The target is a YdhG-like domain-containing protein from Chitinophagaceae: MATVKSDFNQIDEYITAYPPDFQARLQELRKIIRAAAPKAEELISYGMPAYKQQGMLVYFGANKAHIGFYPGGKLSGLDESLQQEISKYKGTPASIHLPYDKAIPKTLVTKIVKYRVSENAANAIIKAEKKAAGKKK

The starting binder is a nanobody: QVQLVQSGGGLVQAGGSLRLSCAASVRLDYDTPMGWYRQAPGKQRELVADIIYDGGTEYADSGKGRFTISRDNAKNTVYLQMNRLKPEDTAVYYCHAGNMFTGEEIAWGQGTQVTVSS

Predicted structure:
């Protein structure tokens, strides 16, 4: 399904501020995230592209040498093959560094985003059940 | 328990500058931004600036272009450089740490008064 254009897109404004080869990688990552979470809202948070669906999902931002990808959640809950794939990348405990000179790992990013969508949906159900229980008093 | 210890602040003439500092007692997780909120008399506490470990920042419109947040990860410390201060910047400034995914509030600093005289 084609993405609906809007008159104002903060993510396009963010991306166009960078060199063309960085822009291509940033748009590649953005397309993968949007395909994996088609209902997510795109916004700018902490000065970088972010995605929200029943809570914050993921963030990404341009740095000098890499894209910083913030997947959220407990990635230790992913299967061992995904954890091993993540370990091939530099990063921090909260981010994966995606080099500009390499293709975005589509399968890895897709699985991470879908995991985060499911995690947020499960947490939203739990929160709604707790809120309903408290109201009966 | 995380402690946020603030320093800086005080009285300054309009047009002047101040630098606020906030040190965390332990290293916070990478998904736990630090920064400042402020509260003027009779107003709600409002965001001033936040910064994540990798340097991503968010600024409230009121200080954008005049305020710069930075961090020294080796010292677990963040700094707010406030330039071209205006009397409307007068408030108590609170250091804050919270989770960028869940919104959980981890800690608040003790607060420091900033007073900008005309």
């Amino acid at each position: 399904m084609a993405t609906v254009k809007s008159d104002f897109n903060q993510i396009d404004e963010y991306i166009t501020a960078y060199p063309p080869d960085f822009q291509a990688r940033l748009q590649e990552l953005r397309k993968i995230i949007r395909a994996a979470a088609p209902k997510a809202e795109e916004l700018i948070s902490y000065g970088m592209p972010a995605y929200k669906q029943q809570g914050m999902l993921v963030y990404f931002g341009a740095n000098k040498a890499h894209i910083g990808f913030y997947p959220g959640g407990k990635l230790s809950g992913l299967d061992e093959s995904l954890q091993q794939e993540i370990s091939k990348y530099k990063g921090t405990p909260a981010s994966i560094h995606l080099p500009y000179d390499k293709a975005i790992p589509k399968t890895l990013v897709t699985k991470i985003v879908k995991y985060r969508v499911s995690e947020n949906a499960a947490n939203a159900i739990i929160k709604a059940e707790k809120k309903a229980a408290g109201k009966k008093k | 328990q995380v402690q946020l210890v603030q320093s800086g602040g005080g009285l300054v003439q309009a047009g002047g500058s101040l630098r606020l500092s906030c040190a965390a007692s332990v290293r916070l997780d990478y998904d736990t931004p630090m920064g400042w909120y402020r509260q003027a008399p009779g107003k709600q506490r409002e965001l001033v600036a936040d910064i994540i470990y990798d340097g991503g920042t968010e600024y409230a419109d009121s200080g954008k272009g005049r305020f710069t947040i930075s961090r020294d990860n080796a010292k677990n410390t963040v700094y707010l450089q406030m330039n071209r201060l205006k009397p409307e910047d007068t408030a108590v400034y609170y250091c804050h740490a919270g989770n960028m995914f869940t919104g959980e509030e981890i800690a608040w600093g003790q607060g420091t008064q900033v007073t900008v005289s005309s």

The site spans strands carrying target M48, L57, Y59, Y70 and H97, and loops carrying Y46, G47, M56, P71, G72 and T92 through S95. The nanobody meets it with all three binding loops, CDR1, CDR2 and CDR3. Numbering is sequential along each chain and follows no antibody scheme. All structures and outcomes here are computed predictions, and real binding may differ. Each variant is built on the baseline, the best design so far.

Binder Y30 in CDR1 lies against target T92, P93 and A94, while G56 in CDR2 grazes target Y46. After Y30R and G56Y, how well does the nanobody bind? Probably far less well than before. No reliable pose emerges. A flexible, charged arginine may be a poor substitute for a ring resting on proline, and tyrosine may not fit where glycine sits.

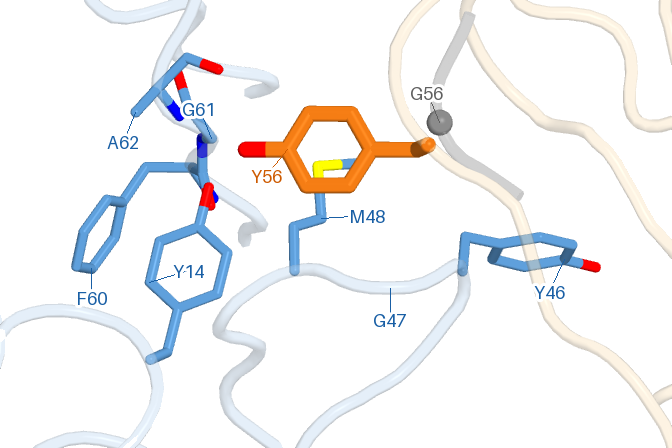
G56Y is laid onto the baseline pose near target Y46, G47 and M48, with the old side chain gray, the new one orange and target residues blue. Each close-up shows one of several predicted models, with close polar atoms joined by dashes; some don't hold up in repeat predictions, and the text doesn't count them.

Suppose Y30R comes instead with T57L, at a CDR2 threonine that only brushes target Y46 and G47. Judging by predicted binding, is this variant worth synthesizing? No, it is expected to bind much worse. Its placement is again uncertain. Suspicion falls on the shared loss of Y30, though neither variant isolates it.

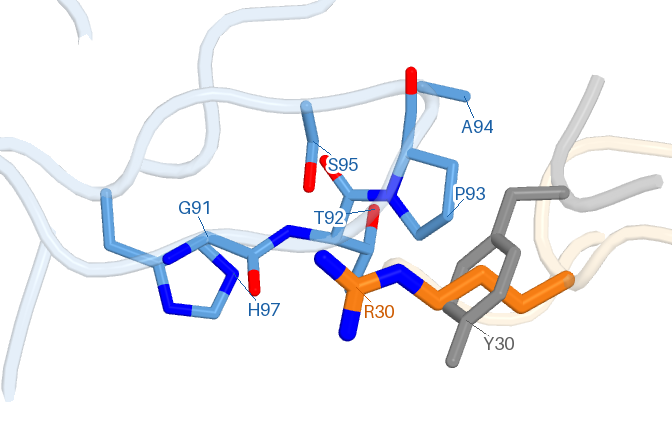
Y30R is overlaid on the baseline pose beside target T92, P93 and A94.

Binder D54 in CDR2 hydrogen-bonds to target Y70 and S95, and F101 in CDR3 nestles among target M56, L57, Y59, Y70, P71 and G72. Is a variant with D54Q and F101L worse than the baseline? Yes, it is predicted to bind far worse, with no dependable pose. Glutamine removes a charged hydrogen-bond acceptor, and leucine may fill the largely hydrophobic pocket less fully than a flat ring.

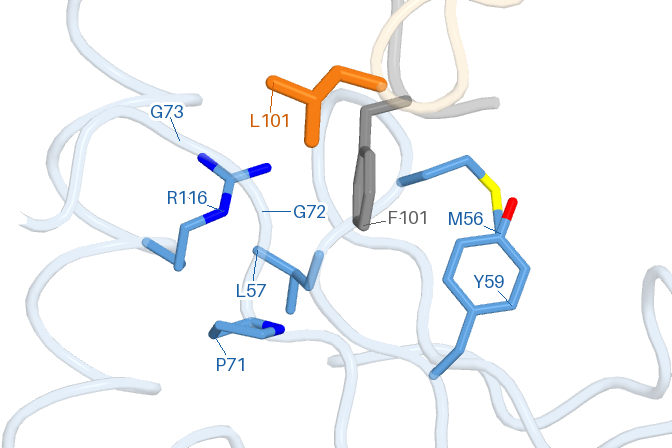
F101L is superimposed on the baseline pose among target M56, L57, Y59 and P71.

D54I removes that aspartate's polar group, and E58A trims a CDR2 side chain resting on target Y46. How does the pair change affinity? It probably lowers it. A58 still meets Y46 and binder M100 gains contact with target Y70, but I54 merely skims target N63. The missing hydrogen bonds to Y70 and S95 are a plausible cost.

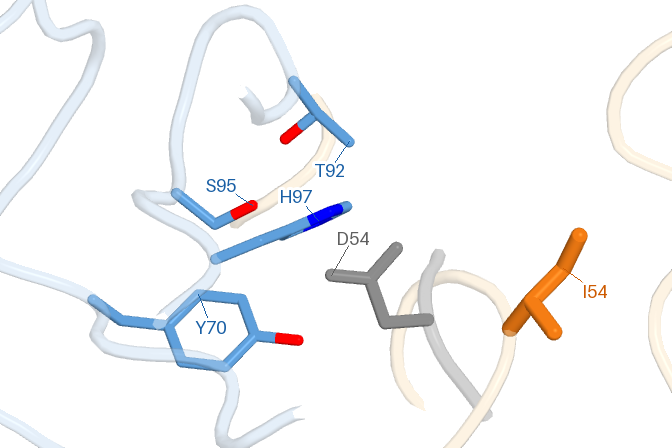
D54I appears with target Y70, T92, S95 and H97.

In CDR2, D50 leans on target Y46, and Y53 just reaches target T92. Would D50W with Y53V tighten or loosen the grip? Loosen it, most likely. W50 still contacts Y46, V53 grazes target Y70, and binder M100 picks up target M48. However, binder I52 and E58 both lose Y46, suggesting that the bulky tryptophan displaces its neighbors.

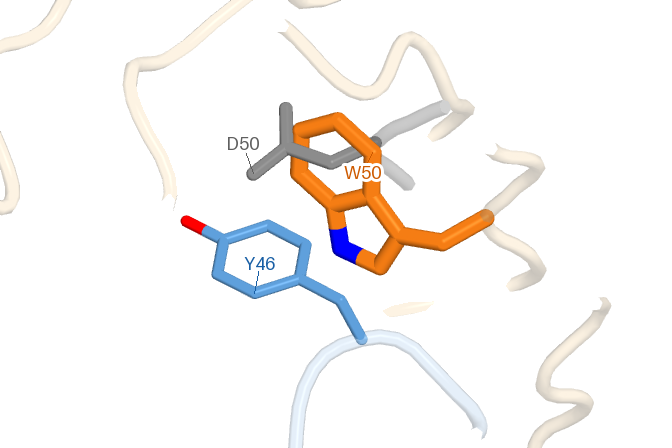
D50W is shown beside target Y46.

D54S shortens the binder's hydrogen-bond partner for target Y70 and S95, while T57N alters its light contact with target Y46 and G47. How well does this variant bind? Probably much less well than the baseline. It cannot be placed with confidence. Serine can form hydrogen bonds, but may lack the reach or charge this spot needs.

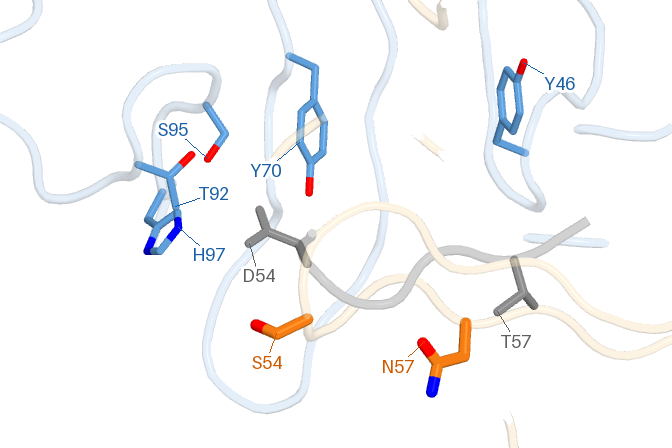
D54S and T57N are drawn with target Y46, Y70 and S95.

Binder I52 in CDR2 touches target Y46 and Y70, and Y30 covers the target loop around P93. Is a variant with Y30L and I52M worth making? No, its predicted binding is far weaker, and its pose is unresolved. Both replacements are hydrophobic, so oily character alone seems insufficient at one or both positions.

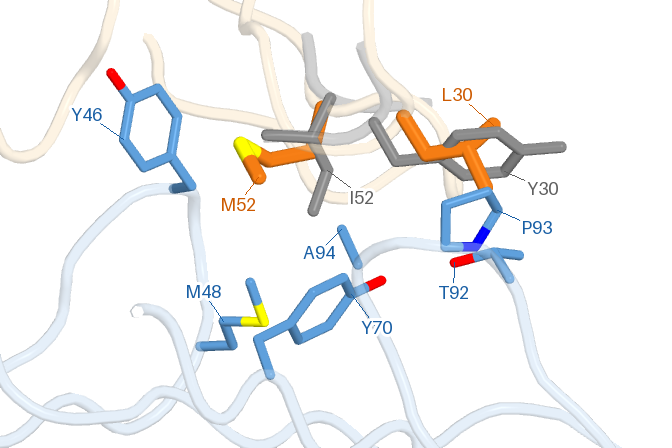
I52M and Y30L are laid onto the baseline pose near target Y46, Y70 and P93.

Binder M100 in CDR3 sits against target Y46 and Y59, with a backbone hydrogen bond to Y59, whereas Y53 hardly meets target T92. Do Y53P and M100F make a worse binder? Yes, probably a much worse one. No trustworthy complex results. Proline may distort CDR2, or rigid phenylalanine may not fit where methionine can bend.

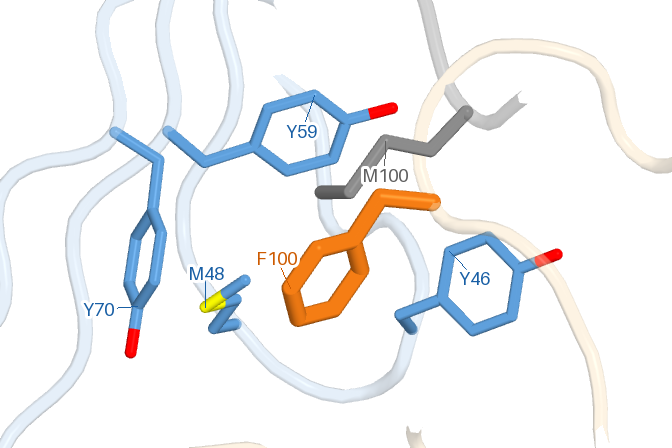
M100F is shown among target Y46, M48, Y59 and Y70.

D29S changes a CDR1 residue with no lasting target contact, and D54E lengthens the acid that bonds to target Y70 and S95. What happens to affinity? It probably rises, and both mutations enter the baseline. E54 hydrogen-bonds to Y70, S29 makes no steady contact, and binder I52 loses its packing on Y70. These contacts do not readily explain the gain, although a longer acid may reach its partner more comfortably.

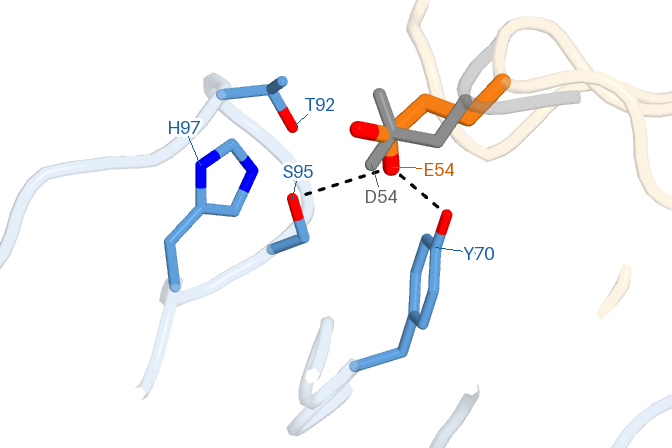
D54E appears beside target Y70, T92, S95 and H97.

In this baseline, binder D50 and I52 both touch target Y46, and D50 also hydrogen-bonds to it. Would D50A with I52V tighten or loosen the hold? The prediction is a marked loosening. A50 stays against Y46, but the pose shifts and V52 meets target M48 and Y70 instead. Binder E58 leaves Y46 for target Y14 and G47, and F101 loses target M56. Shrinking both side chains may remove support that keeps the nanobody aligned.

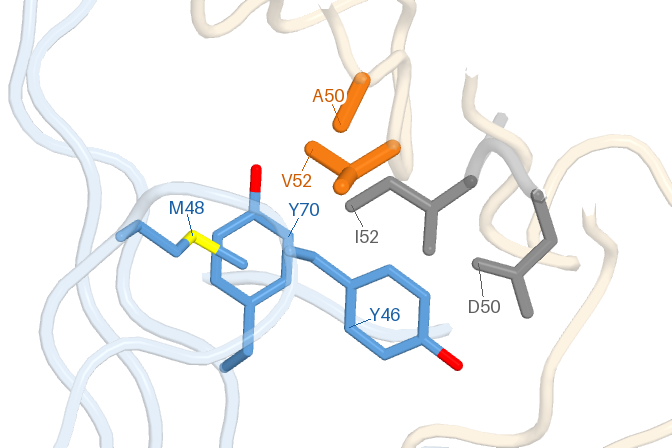
I52V and D50A are drawn with target Y46, M48 and Y70.

Binder Y30 still rests on target T92, P93 and A94, while M100 now contacts target Y46, Y59 and Y70. After Y30I and M100I, how well does the nanobody bind? Probably far more weakly. No clear binding arrangement is found. Isoleucine branches close to the backbone and may reproduce neither tyrosine's flat face nor methionine's reach.

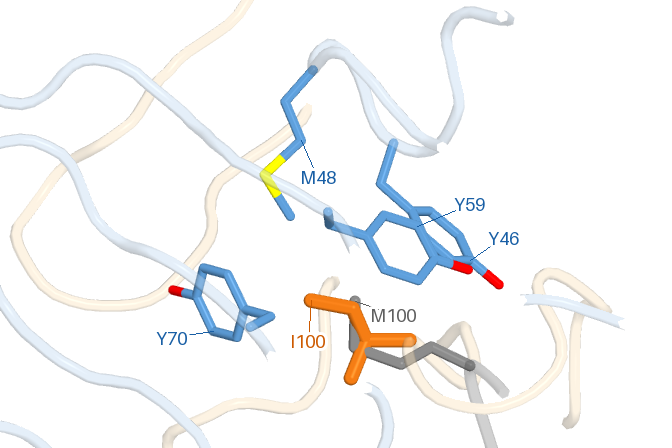
M100I is shown with target Y46, M48, Y59 and Y70.

D50K reverses a binder charge beside target Y46, and F101L takes the ring out of the pocket around target Y59 and P71. Is this pair worth synthesizing? No, it is expected to bind much worse, and its pose is unreliable. Both variants containing F101L fare badly, which hints that the ring matters, though lysine could do its own damage.

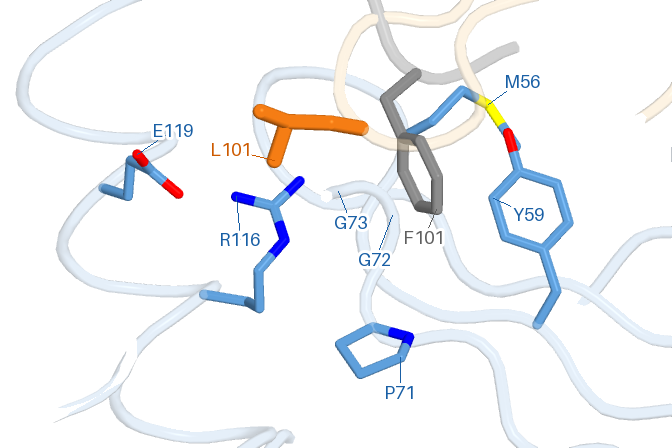
F101L appears among target M56, Y59, P71 and G72.

Y30T puts a small polar residue in place of the ring on target P93, and G56N adds a side chain where the binder skims target Y46. Is this variant weaker than the baseline? Yes, by a wide predicted margin. With no settled pose to inspect, lost coverage of the target loop is only a likely cause; giving up glycine's flexibility may also hurt.

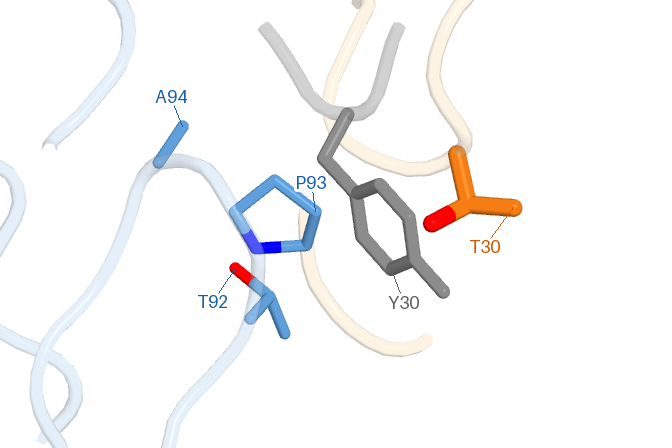
Y30T is drawn beside target T92, P93 and A94.

Binder D50 hydrogen-bonds to target Y46, and the backbone of T57 now pairs with that of target G47. How do D50E and T57L change affinity? They probably lower it sharply, leaving the nanobody's position in doubt. Charge is preserved, so the trouble may be extra length at position 50 or leucine disturbing the backbone pairing.

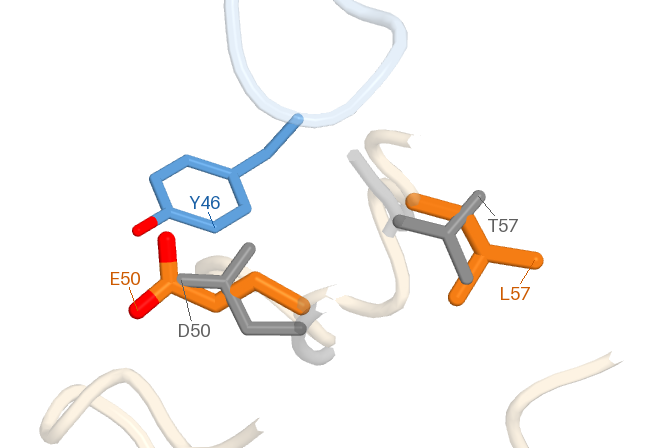
D50E and T57L are overlaid on the baseline pose near target Y46.

D50T replaces the acid against target Y46 with a compact neutral residue, and G98R changes a CDR3 glycine with no stable target contact. Would they tighten or loosen the grip? Tighten it greatly, according to the prediction, and both join the baseline. T50 packs against Y46 without the hydrogen bond, and R98 only brushes that ring. Binder I52 gains target M48, while E54 gains contact with target T92 and a hydrogen bond to H97. Threonine may be easier to bury than aspartate, letting CDR2 settle closer, but arginine's contribution cannot be separated.

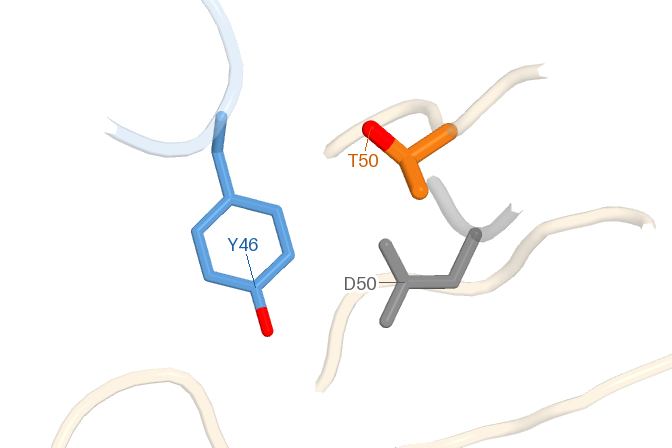
D50T is shown next to target Y46.

Y30N and F101M remove the binder rings lying on the target's P93 loop and in its Y59 pocket. How well does this variant bind? Probably far less well than the new baseline. It has no convincing pose. As with earlier replacements at these positions, losing broad, rigid packing surfaces is a reasonable explanation.

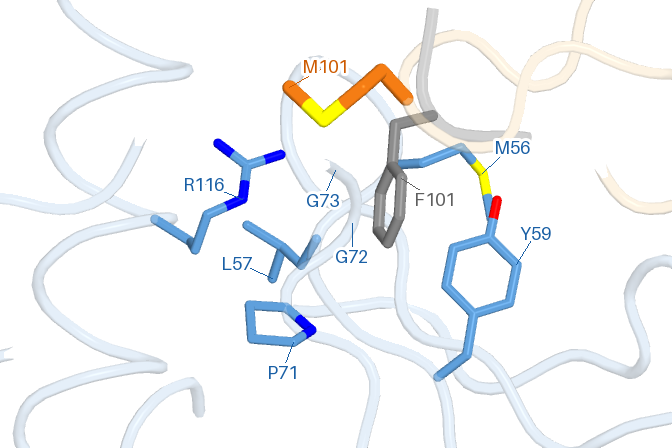
F101M appears among target M56, L57, Y59 and P71.

Binder P33 in CDR1 touches target Y46, and I52 now spans target Y46, M48 and Y70. Going by predicted affinity, is P33E with I52L worth making? No, the variant is expected to bind much worse. E33 keeps Y46 and adds a hydrogen bond to it, but L52 retains only Y46. Binder E54 gains packing on target Y70 and trades its hydrogen bond with H97 for one with T92. Meanwhile binder Y30 loses T92, and T50 loses Y46. The new bonds apparently cannot repay the disrupted packing.

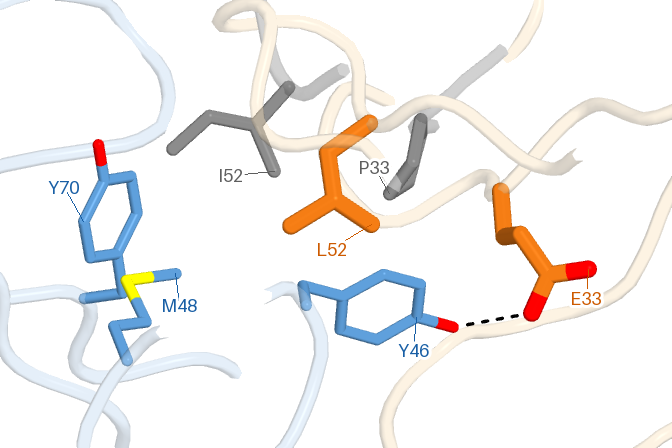
I52L and P33E are drawn with target Y46, M48 and Y70.

The best design carries D29S, D50T, D54E and G98R, has a confidently modelled interface, and is predicted to bind far better than the start: QVQLVQSGGGLVQAGGSLRLSCAASVRLSYDTPMGWYRQAPGKQRELVATIIYEGGTEYADSGKGRFTISRDNAKNTVYLQMNRLKPEDTAVYYCHARNMFTGEEIAWGQGTQVTVSS

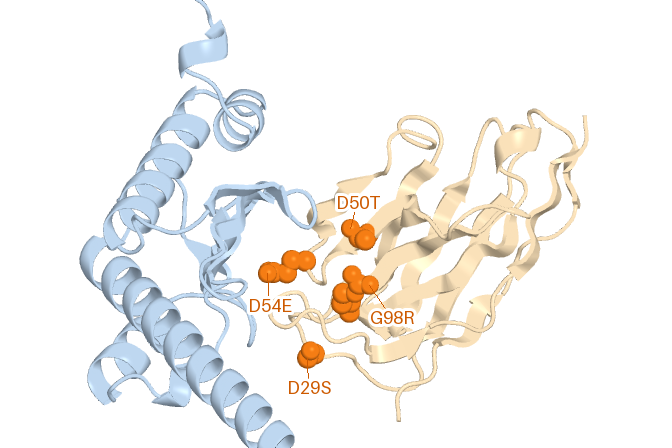
The whole final complex shows the target in pale blue and the binder in pale orange, with side chains that differ from the start as orange spheres.

For this target, the predictions favor aromatic rings at binder Y30, on the target's T92 to A94 loop, and at F101, in the pocket around target Y59 and P71. They favor surrounding target Y46 with binder P33, a compact neutral T50, a branched I52, E58 and a flexible M100. At binder position 54 they favor glutamate, which in the best design hydrogen-bonds to target Y70, S95 and H97. Binder S29 and R98 accompany the gains without a clear interface role.

The predictions discourage removing either ring, putting long or bulky residues at position 50, dropping the acid at 54, or reshaping I52 and M100. Even changes to the lightly engaged binder positions 53, 56 and 57 appear only in variants expected to bind worse. Because every variant pairs two mutations, each single-position preference remains an inference.